# Nanobody recognition of a DUF6908 domain-containing protein

The site on this DUF6908 domain-containing protein posed a problem of mixed chemistry. Aromatic and methionine side chains from helices and strands lay beside a proline-rich loop, with acidic and polar groups around them. A binder had to cover nonpolar surface while leaving those groups either a partner or access to water. The binder studied here was a nanobody of 115 residues. All structures and outcomes were computed predictions, and none was tested by experiment.

Target sequence: MRKTIYETNYDRLIKLGVITNERAVPNQCRRSQVAGLMDWVVERLPHLDGVSGNDEGIAVSLAHYFEQNGDLCKDPEMVVLIYPSQRMAEAFTFEMSIPPIYQQVFPEPGKFHPQQRKELNSFLRQWLNNLIAQQHSLSE

Starting nanobody sequence: QLQLVESGGGLVQAGGSMRLSCAASRNVRYWVVGWHRQAPGKQRELVAKIIVSLTSYADSVKGRFTISRDNTKNTVYLQMNSLKVEDTAVYYCAAKTVSTRDAYWGQGTQVTVSS

Here is the predicted structure of the unmutated complex.
């Protein structure tokens, strides 16, 4: 059987070191740096755990930032929900600061926007593939 | 490597409409693509941005301008309605992946709005 995009994005998060080989997501803010490319920042957001209505969901921010007038600006940030027992991950939000873009998949627990879900998870796949190809890693 | 070619600019009366096109030399479906403009004596400013199906606009053009994408033609459009004299500028298309700092830029196309 072919893996779903949620299962393959989970595998990509393992390859990038977001999820450790022990299947944990560390709480500390972690940064991956590759010369000539934007830094990639990963941070747990425990206050958003279970936001989809599935209590197992672990919320993690994945982001590129730039500074403007002393403010950190998102370019972009995605919040991703990780389900370790199911070995799945999915997009929850997408945000850019300038000009503002914000979208979320789950406006309420247990409800989602099907087209937005499909598009954001497809974007997540492409972004994670690019990061892997660029040799980003948190496994140092 | 990416090449971007803008077209569709010209002279238009205030209140009129115009559509700009940005033809990309390869598929930019998952790239951030933006339209920027630079009026004489002013700094270049972002006008509209598209990534996948998500769009955003500068306050000065909201409700009047629409950015869209046709991935089968590798082309991004800027539909400009209710044009004002202050929309007069050279319009540039720019595209980058989300992980890179630098964008590829087109050569620009002049839009002139006369009263």
């Amino acid at each position: 059987m072919r893996k779903t995009i949620y299962e393959t994005n989970y595998d990509r998060l393992i390859k990038l070191g977001v999820i450790t080989n022990e299947r944990a997501v560390p709480n500390q803010c972690r940064r991956s740096q590759v010369a000539g490319l934007m830094d990639w920042v990963v941070e747990r957001l425990p206050h958003l755990d279970g936001v989809s209505g599935n209590d197992e969901g672990i919320a993690v921010s994945l982001a590129h930032y730039f500074e403007q007038n002393g403010d950190l600006c998102k370019d972009p940030e995605m919040v991703v929900l990780i389900y370790p027992s199911q070995r799945m991950a999915e997009a929850f939000t997408f945000e850019m600061s300038i000009p503002p873009i914000y979208q979320q998949v789950f406006p309420e627990p247990g409800k989602f926007h099907p087209q937005q879900r499909k598009e954001l998870n497809s974007f997540l796949r492409q972004w994670l593939n690019n990061l892997i190809a660029q040799q980003h890693s948190l496994s140092e | 490597q990416l090449q971007l070619v803008e077209s569709g600019g010209g002279l238009v009366q205030a209140g009129g409409s115009m559509r700009l096109s940005c033809a990309a030399s390869r598929n930019v479906r998952y790239w951030v693509v933006g339209w920027h403009r630079q009026a004489p004596g002013k700094q270049r400013e972002l006008v509209a941005k598209i990534i996948v199906s998500l769009t955003s606009y500068a306050d000065s053009v909201k409700g009047r301008f629409t950015i869209s994408r046709d991935n089968t033609k590798n082309t991004v459009y800027l539909q400009m309605n209710s044009l004002k004299v202050e929309d007069t500028a050279v319009y540039y298309c720019a595209a980058k992946t989300v992980s890179t700092r630098d964008a590829y830029w087109g050569q620009g196309t002049q839009v002139t709005v006369s009263s």

In the starting model, the nanobody's CDR1 lay against the target helix bearing F123, CDR2 reached from that helix to the loop at target P99, and CDR3 met target M38, H64 and W127. Each round made one substitution in the best nanobody so far, called the reference.

## Round 1: I51K

The I51K variant was predicted to lose much of its affinity for the target. In the reference, I51 of CDR2 rested against target F94 and F123, whereas the variant could not be placed reliably. Lysine probably brought a charge into a nonpolar patch that offered little compensation for stripping away its water. Isoleucine was retained.

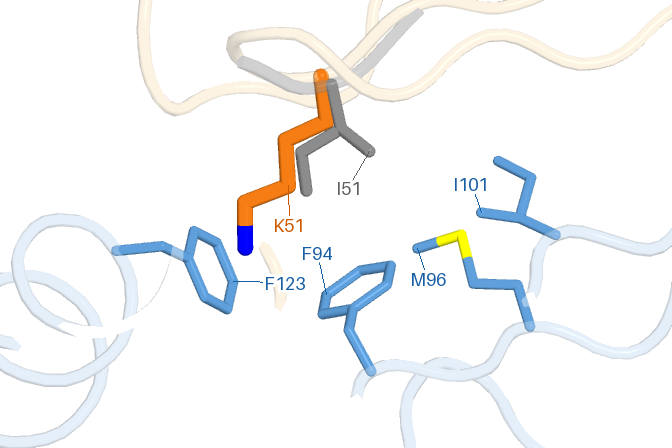
I51K is laid onto the earlier design's pose, with the old side chain in gray, the new one in orange and target F94, M96, I101 and F123 in blue. Each close-up shows one of several predicted models, with close polar atoms joined by dashes; the discussion ignores those that don't recur across predictions.

## Round 2: V52S

Modelled binding of the V52S variant was weaker than that of the reference. Binder V52 had lain against target E119 and F123, but serine only grazed E119. The smaller, polar side chain presumably left part of the phenylalanine ring uncovered, and valine stayed.

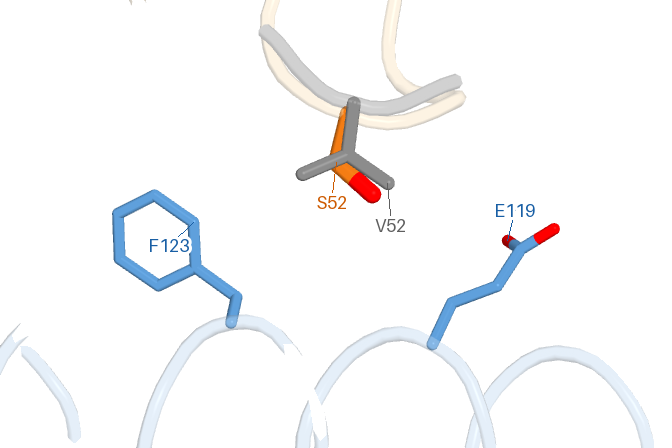
V52S is shown with target E119 and F123.

## Round 3: Y57L

The Y57L variant's predicted affinity was essentially maintained. Tyrosine and leucine at this CDR2 position each made only marginal contact with target P99, which suggested that the interface did not depend on the ring. The substitution was not carried forward.

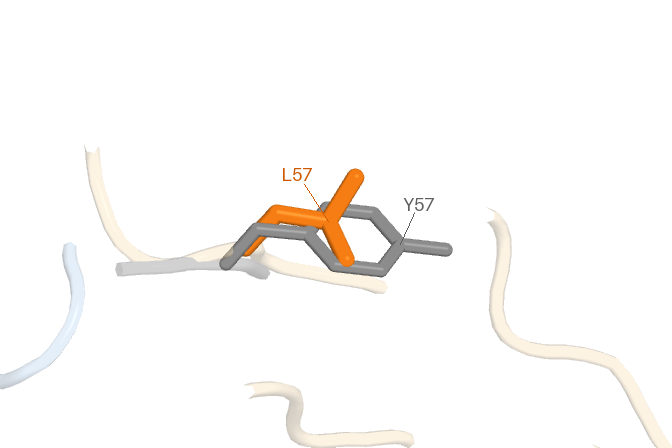
Y57L is shown with no target residue near enough to be drawn.

## Round 4: Y30T

The computed interaction between the target and the Y30T variant suffered greatly. Y30 of CDR1 had stretched along target S122, F123 and Q126 and formed a hydrogen bond to S122. With threonine, no dependable binding geometry emerged. A short, branched side chain probably could not cover the same stretch of helix, and tyrosine was kept.

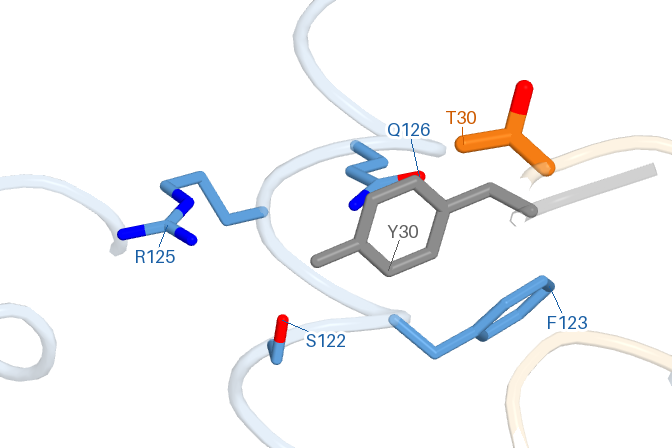
Y30T is shown with target S122, F123, R125 and Q126.

## Round 5: S53R

As a result of S53R, predicted affinity fell steeply. S53 of CDR2 had been hydrogen-bonded to target E119, and the variant's placement was uncertain. Arginine can pair with glutamate, but only with room to extend, and a spacing suited to serine was probably too short for it. The reference was unchanged.

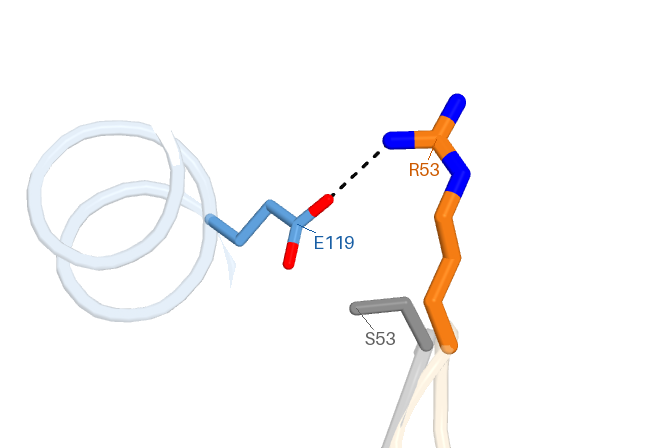
S53R is shown with target E119.

## Round 6: S99A

The S99A variant was expected to lose a great deal of affinity. S99 of CDR3 had made a main-chain hydrogen bond with the backbone of target M38, and had both touched and hydrogen-bonded to target H64. The alanine variant gave no trustworthy complex. Since alanine lacks only the hydroxyl, that group appeared to be important in anchoring the loop, and serine stayed.

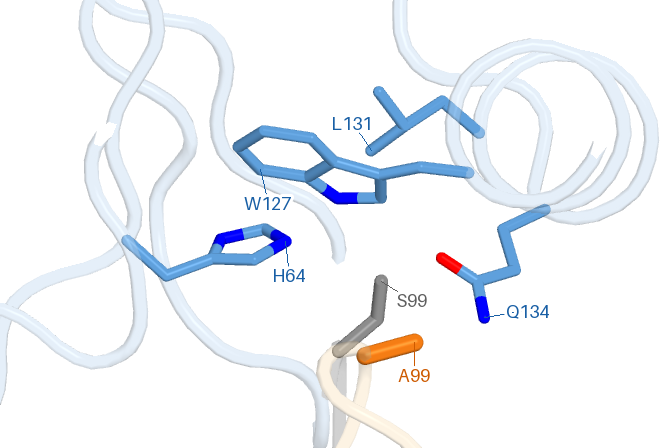
S99A is shown with target H64, W127, L131 and Q134.

## Round 7: S56V

Predicted binding of the S56V variant was far weaker than that of the reference. S56 of CDR2 had sat against target P99 and I101, with hydrogen bonds to the backbone of target P99 and P100. The variant had no well-defined position on the target. So close to a stiff proline loop, valine's branched side chain may have been too bulky, and it was set aside.

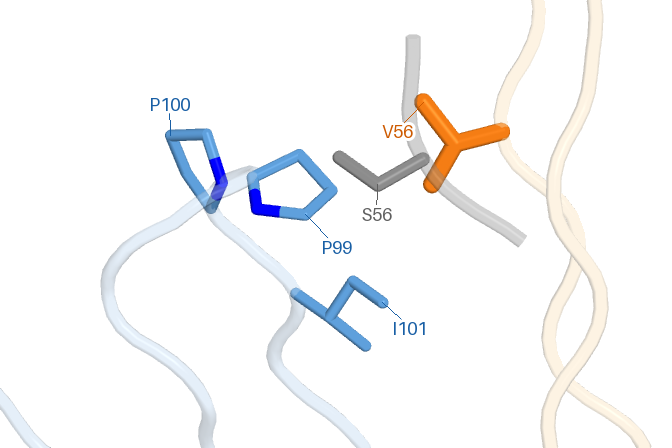
S56V is shown with target P99, P100 and I101.

## Round 8: Y30D

The Y30D variant's computed affinity decreased. The tyrosine's contacts with target S122, F123 and Q126 gave way to an arrangement too uncertain to interpret. Aspartate offers little nonpolar surface and is costly to remove from water, so it was probably a poor stand-in for the ring. Tyrosine again remained.

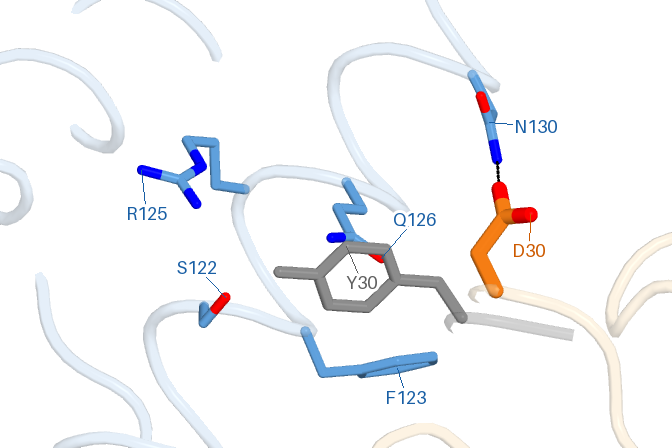
Y30D is shown with target S122, F123, R125, Q126 and N130.

## Round 9: T100E

The modelled interaction between the target and the T100E variant benefited greatly. Threonine and glutamate at this CDR3 position both only brushed target L37 and M38. New packing appeared elsewhere, between binder I51 and target M96 and between binder V98 and target H64. The glutamate's own contacts did not explain the gain, although a subtle reseating of the loops was one possibility. The variant became the reference.

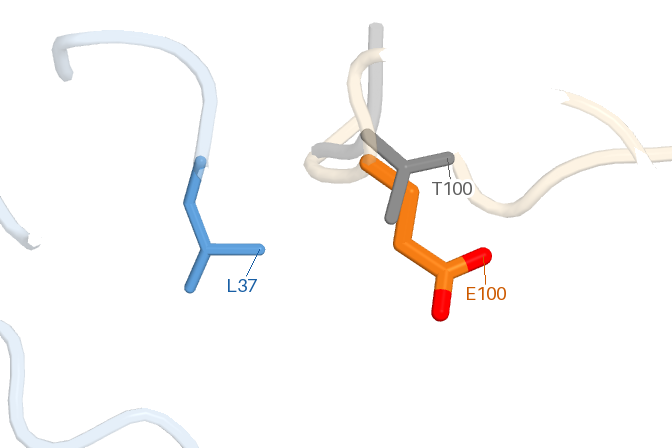
T100E is shown with target L37.

## Round 10: Y30V

As a result of Y30V, expected affinity dropped sharply. In the new reference, binder Y30 still lay on target S122, F123 and Q126, though without its hydrogen bond, while the valine variant could not be positioned with confidence. Nonpolar character alone was apparently insufficient. Together with threonine and aspartate, valine pointed to a need for the ring's reach and broad face, and it was not adopted.

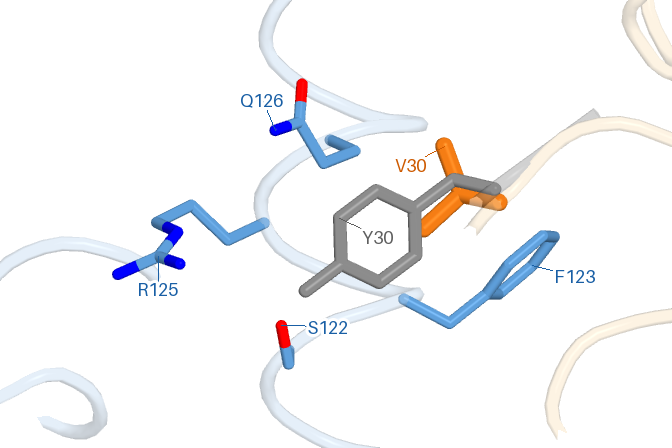
Y30V is shown with target S122, F123, R125 and Q126.

## Round 11: K96N

The K96N variant was predicted to lose affinity by a wide margin. K96 of CDR3 had formed a salt bridge with target D75 in the starting design but only skimmed it in the reference, and asparagine yielded no reliable complex. So slight a contact did not account for the loss. Longer-range attraction to the aspartate, or support for the shape of CDR3, may have mattered. Lysine was kept.

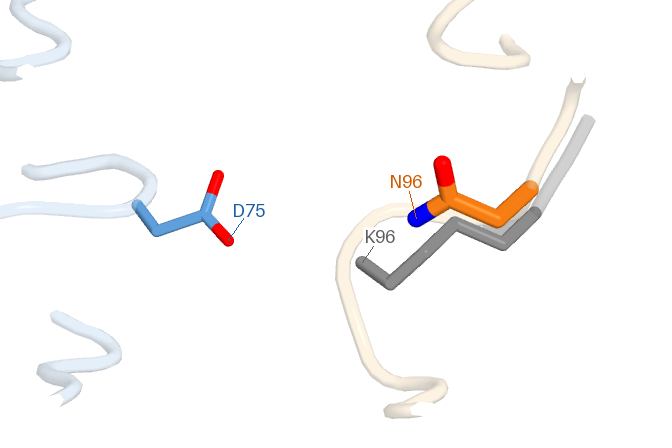
K96N is shown with target D75.

## Round 12: S56V

Computed binding of the S56V variant, now made alongside T100E, was far weaker than that of the reference. Binder S56 had remained against target P99 and I101, and valine again left the complex unresolved. Serine had no hydrogen bonds to the target in this reference, which made crowding the likelier explanation. The reference stood.

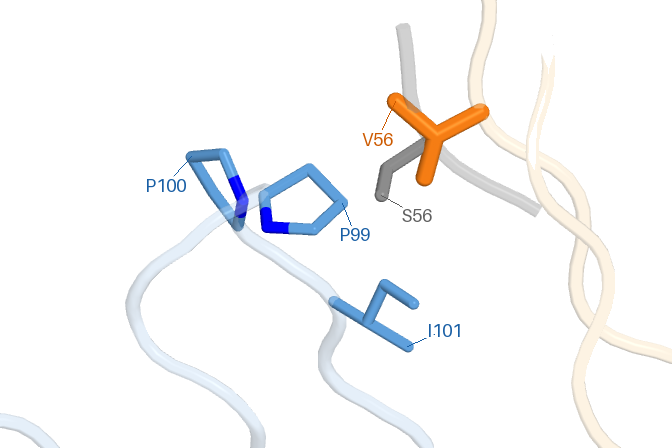
S56V is shown beside target P99, P100 and I101.

## Round 13: S99D

The S99D variant's predicted affinity decreased greatly. Serine's hydrogen bonds to target M38 and H64 disappeared, and aspartate instead met and hydrogen-bonded to target Q134. Binder V32 gained packing with target M96, as did binder K49 with target I101, but binder I51, V98 and R101 lost theirs with target M96, H64 and L37, respectively. The new hydrogen bond seemed a poor exchange for those that had held CDR3 in place, and serine was retained.

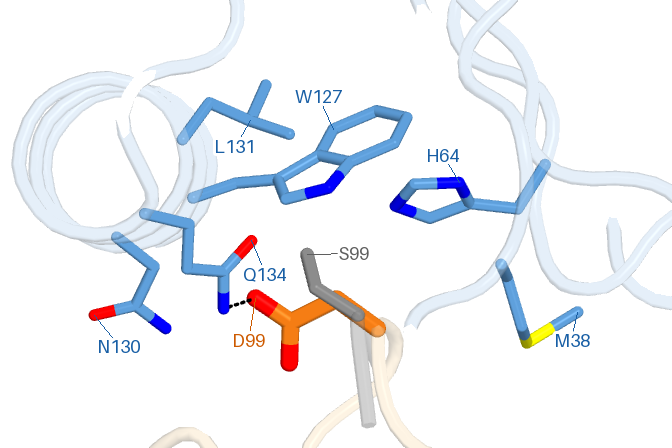
S99D is shown with target M38, H64, W127, N130, L131 and Q134.

## Round 14: S99F

The predicted interaction between the target and the S99F variant suffered severely. Where serine had bonded to target M38 and H64, phenylalanine produced no credible placement. Its ring was probably too large, and like alanine and aspartate it lacked a hydroxyl, the simplest explanation common to all three. The substitution was dropped.

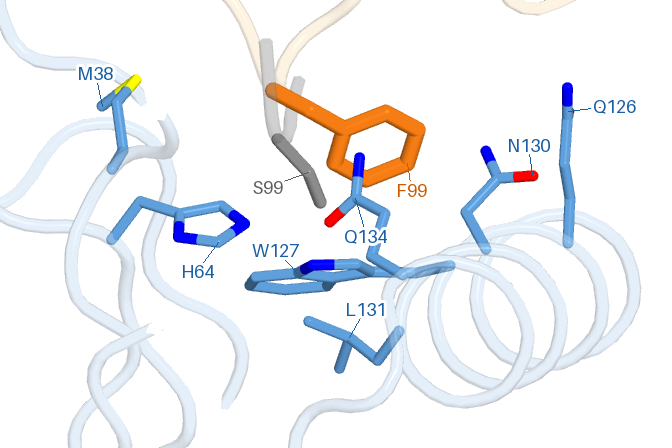
S99F is shown with target M38, H64, Q126, W127, N130, L131 and Q134.

## Round 15: Y57F

As a result of Y57F, modelled affinity increased. Phenylalanine, like tyrosine, made only glancing contact with target P99, while binder K49 gained packing against target M96. Removing the hydroxyl may have acted indirectly, since the contacts at the position itself offered no explanation. The variant, carrying T100E/Y57F, became the reference.

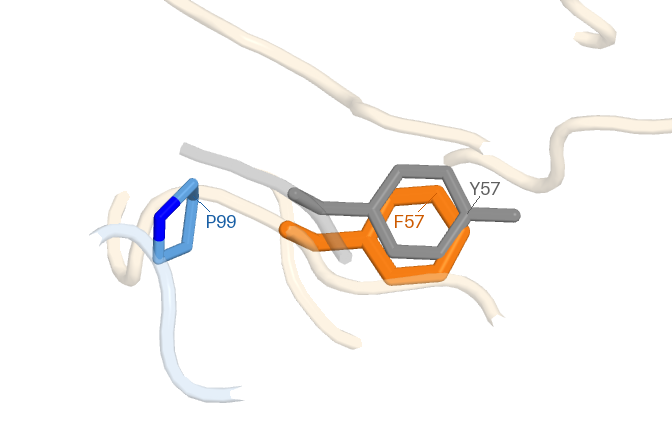
Y57F is shown with target P99.

## Round 16: S56G

The S56G variant was predicted to gain affinity for the target. In this reference, binder S56 had lain against target P99 and I101 and hydrogen-bonded to the P99 backbone, whereas glycine touched target P99, P100 and I101 only lightly. L46 of the nanobody framework gained contact with target I98, and binder K49 and I51 lost theirs with target M96.

Glycine, serine and valine thus ranked in order of increasing size, from most to least favorable. Clearance or backbone freedom beside the proline loop was probably worth more than the hydrogen bond. S56G was carried into the reference.

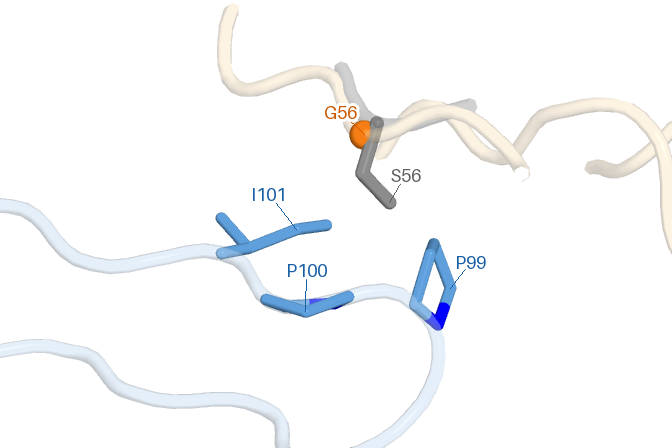
S56G is shown with target P99, P100 and I101.

## Round 17: T55Q

Expected binding of the T55Q variant was on par with that of the reference. T55 of CDR2 had just reached target I101, and glutamine made similarly faint contact with target P100 and I101. The position appeared peripheral enough to accept either polar side chain, and threonine was kept.

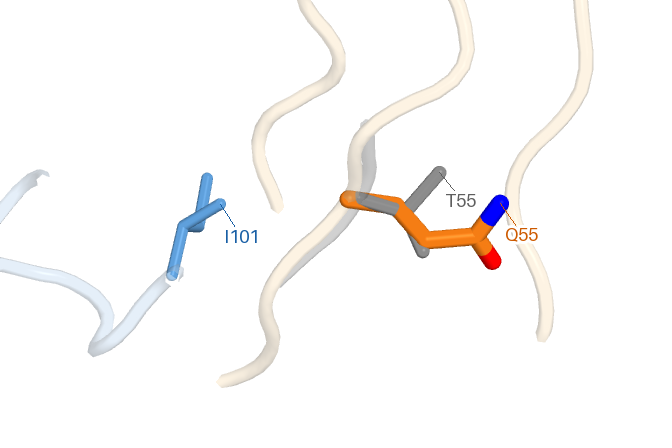
T55Q is shown with target I101.

## What the target asked of a binder

The best design overall carried S56G/Y57F/T100E. It was predicted to bind far more strongly than the starting nanobody, and its interface was modelled with confidence.

Final nanobody sequence: QLQLVESGGGLVQAGGSMRLSCAASRNVRYWVVGWHRQAPGKQRELVAKIIVSLTGFADSVKGRFTISRDNTKNTVYLQMNSLKVEDTAVYYCAAKTVSERDAYWGQGTQVTVSS

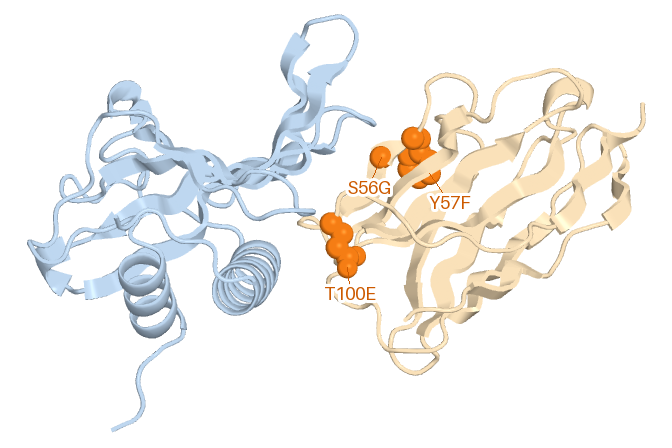
The whole final complex is shown with the target in pale blue, the binder in pale orange and the side chains that differ from the start as orange spheres.

The predictions favored nonpolar cover for target F123, supplied by an aromatic residue at binder position 30 and aliphatic ones at 51 and 52. Binder V32, L46, L54 and V98 extended the packing, and binder K49 and R101 hydrogen-bonded to the target backbone, although none of these was varied. Among polar groups, the models preferred small hydroxyl side chains at binder positions 53 and 99, facing target E119 and H64, and lysine at binder position 96 near target D75.

At the margins of the interface, the predictions favored glycine at binder position 56, phenylalanine at 57 and glutamate at 100, all with little direct contact, while position 55 accepted threonine or glutamine. They argued against shortening the binder's side chain at 30, putting charge at 51 or a small polar group at 52, adding bulk at 53 or 56, neutralizing the lysine at 96, and giving up the serine at 99.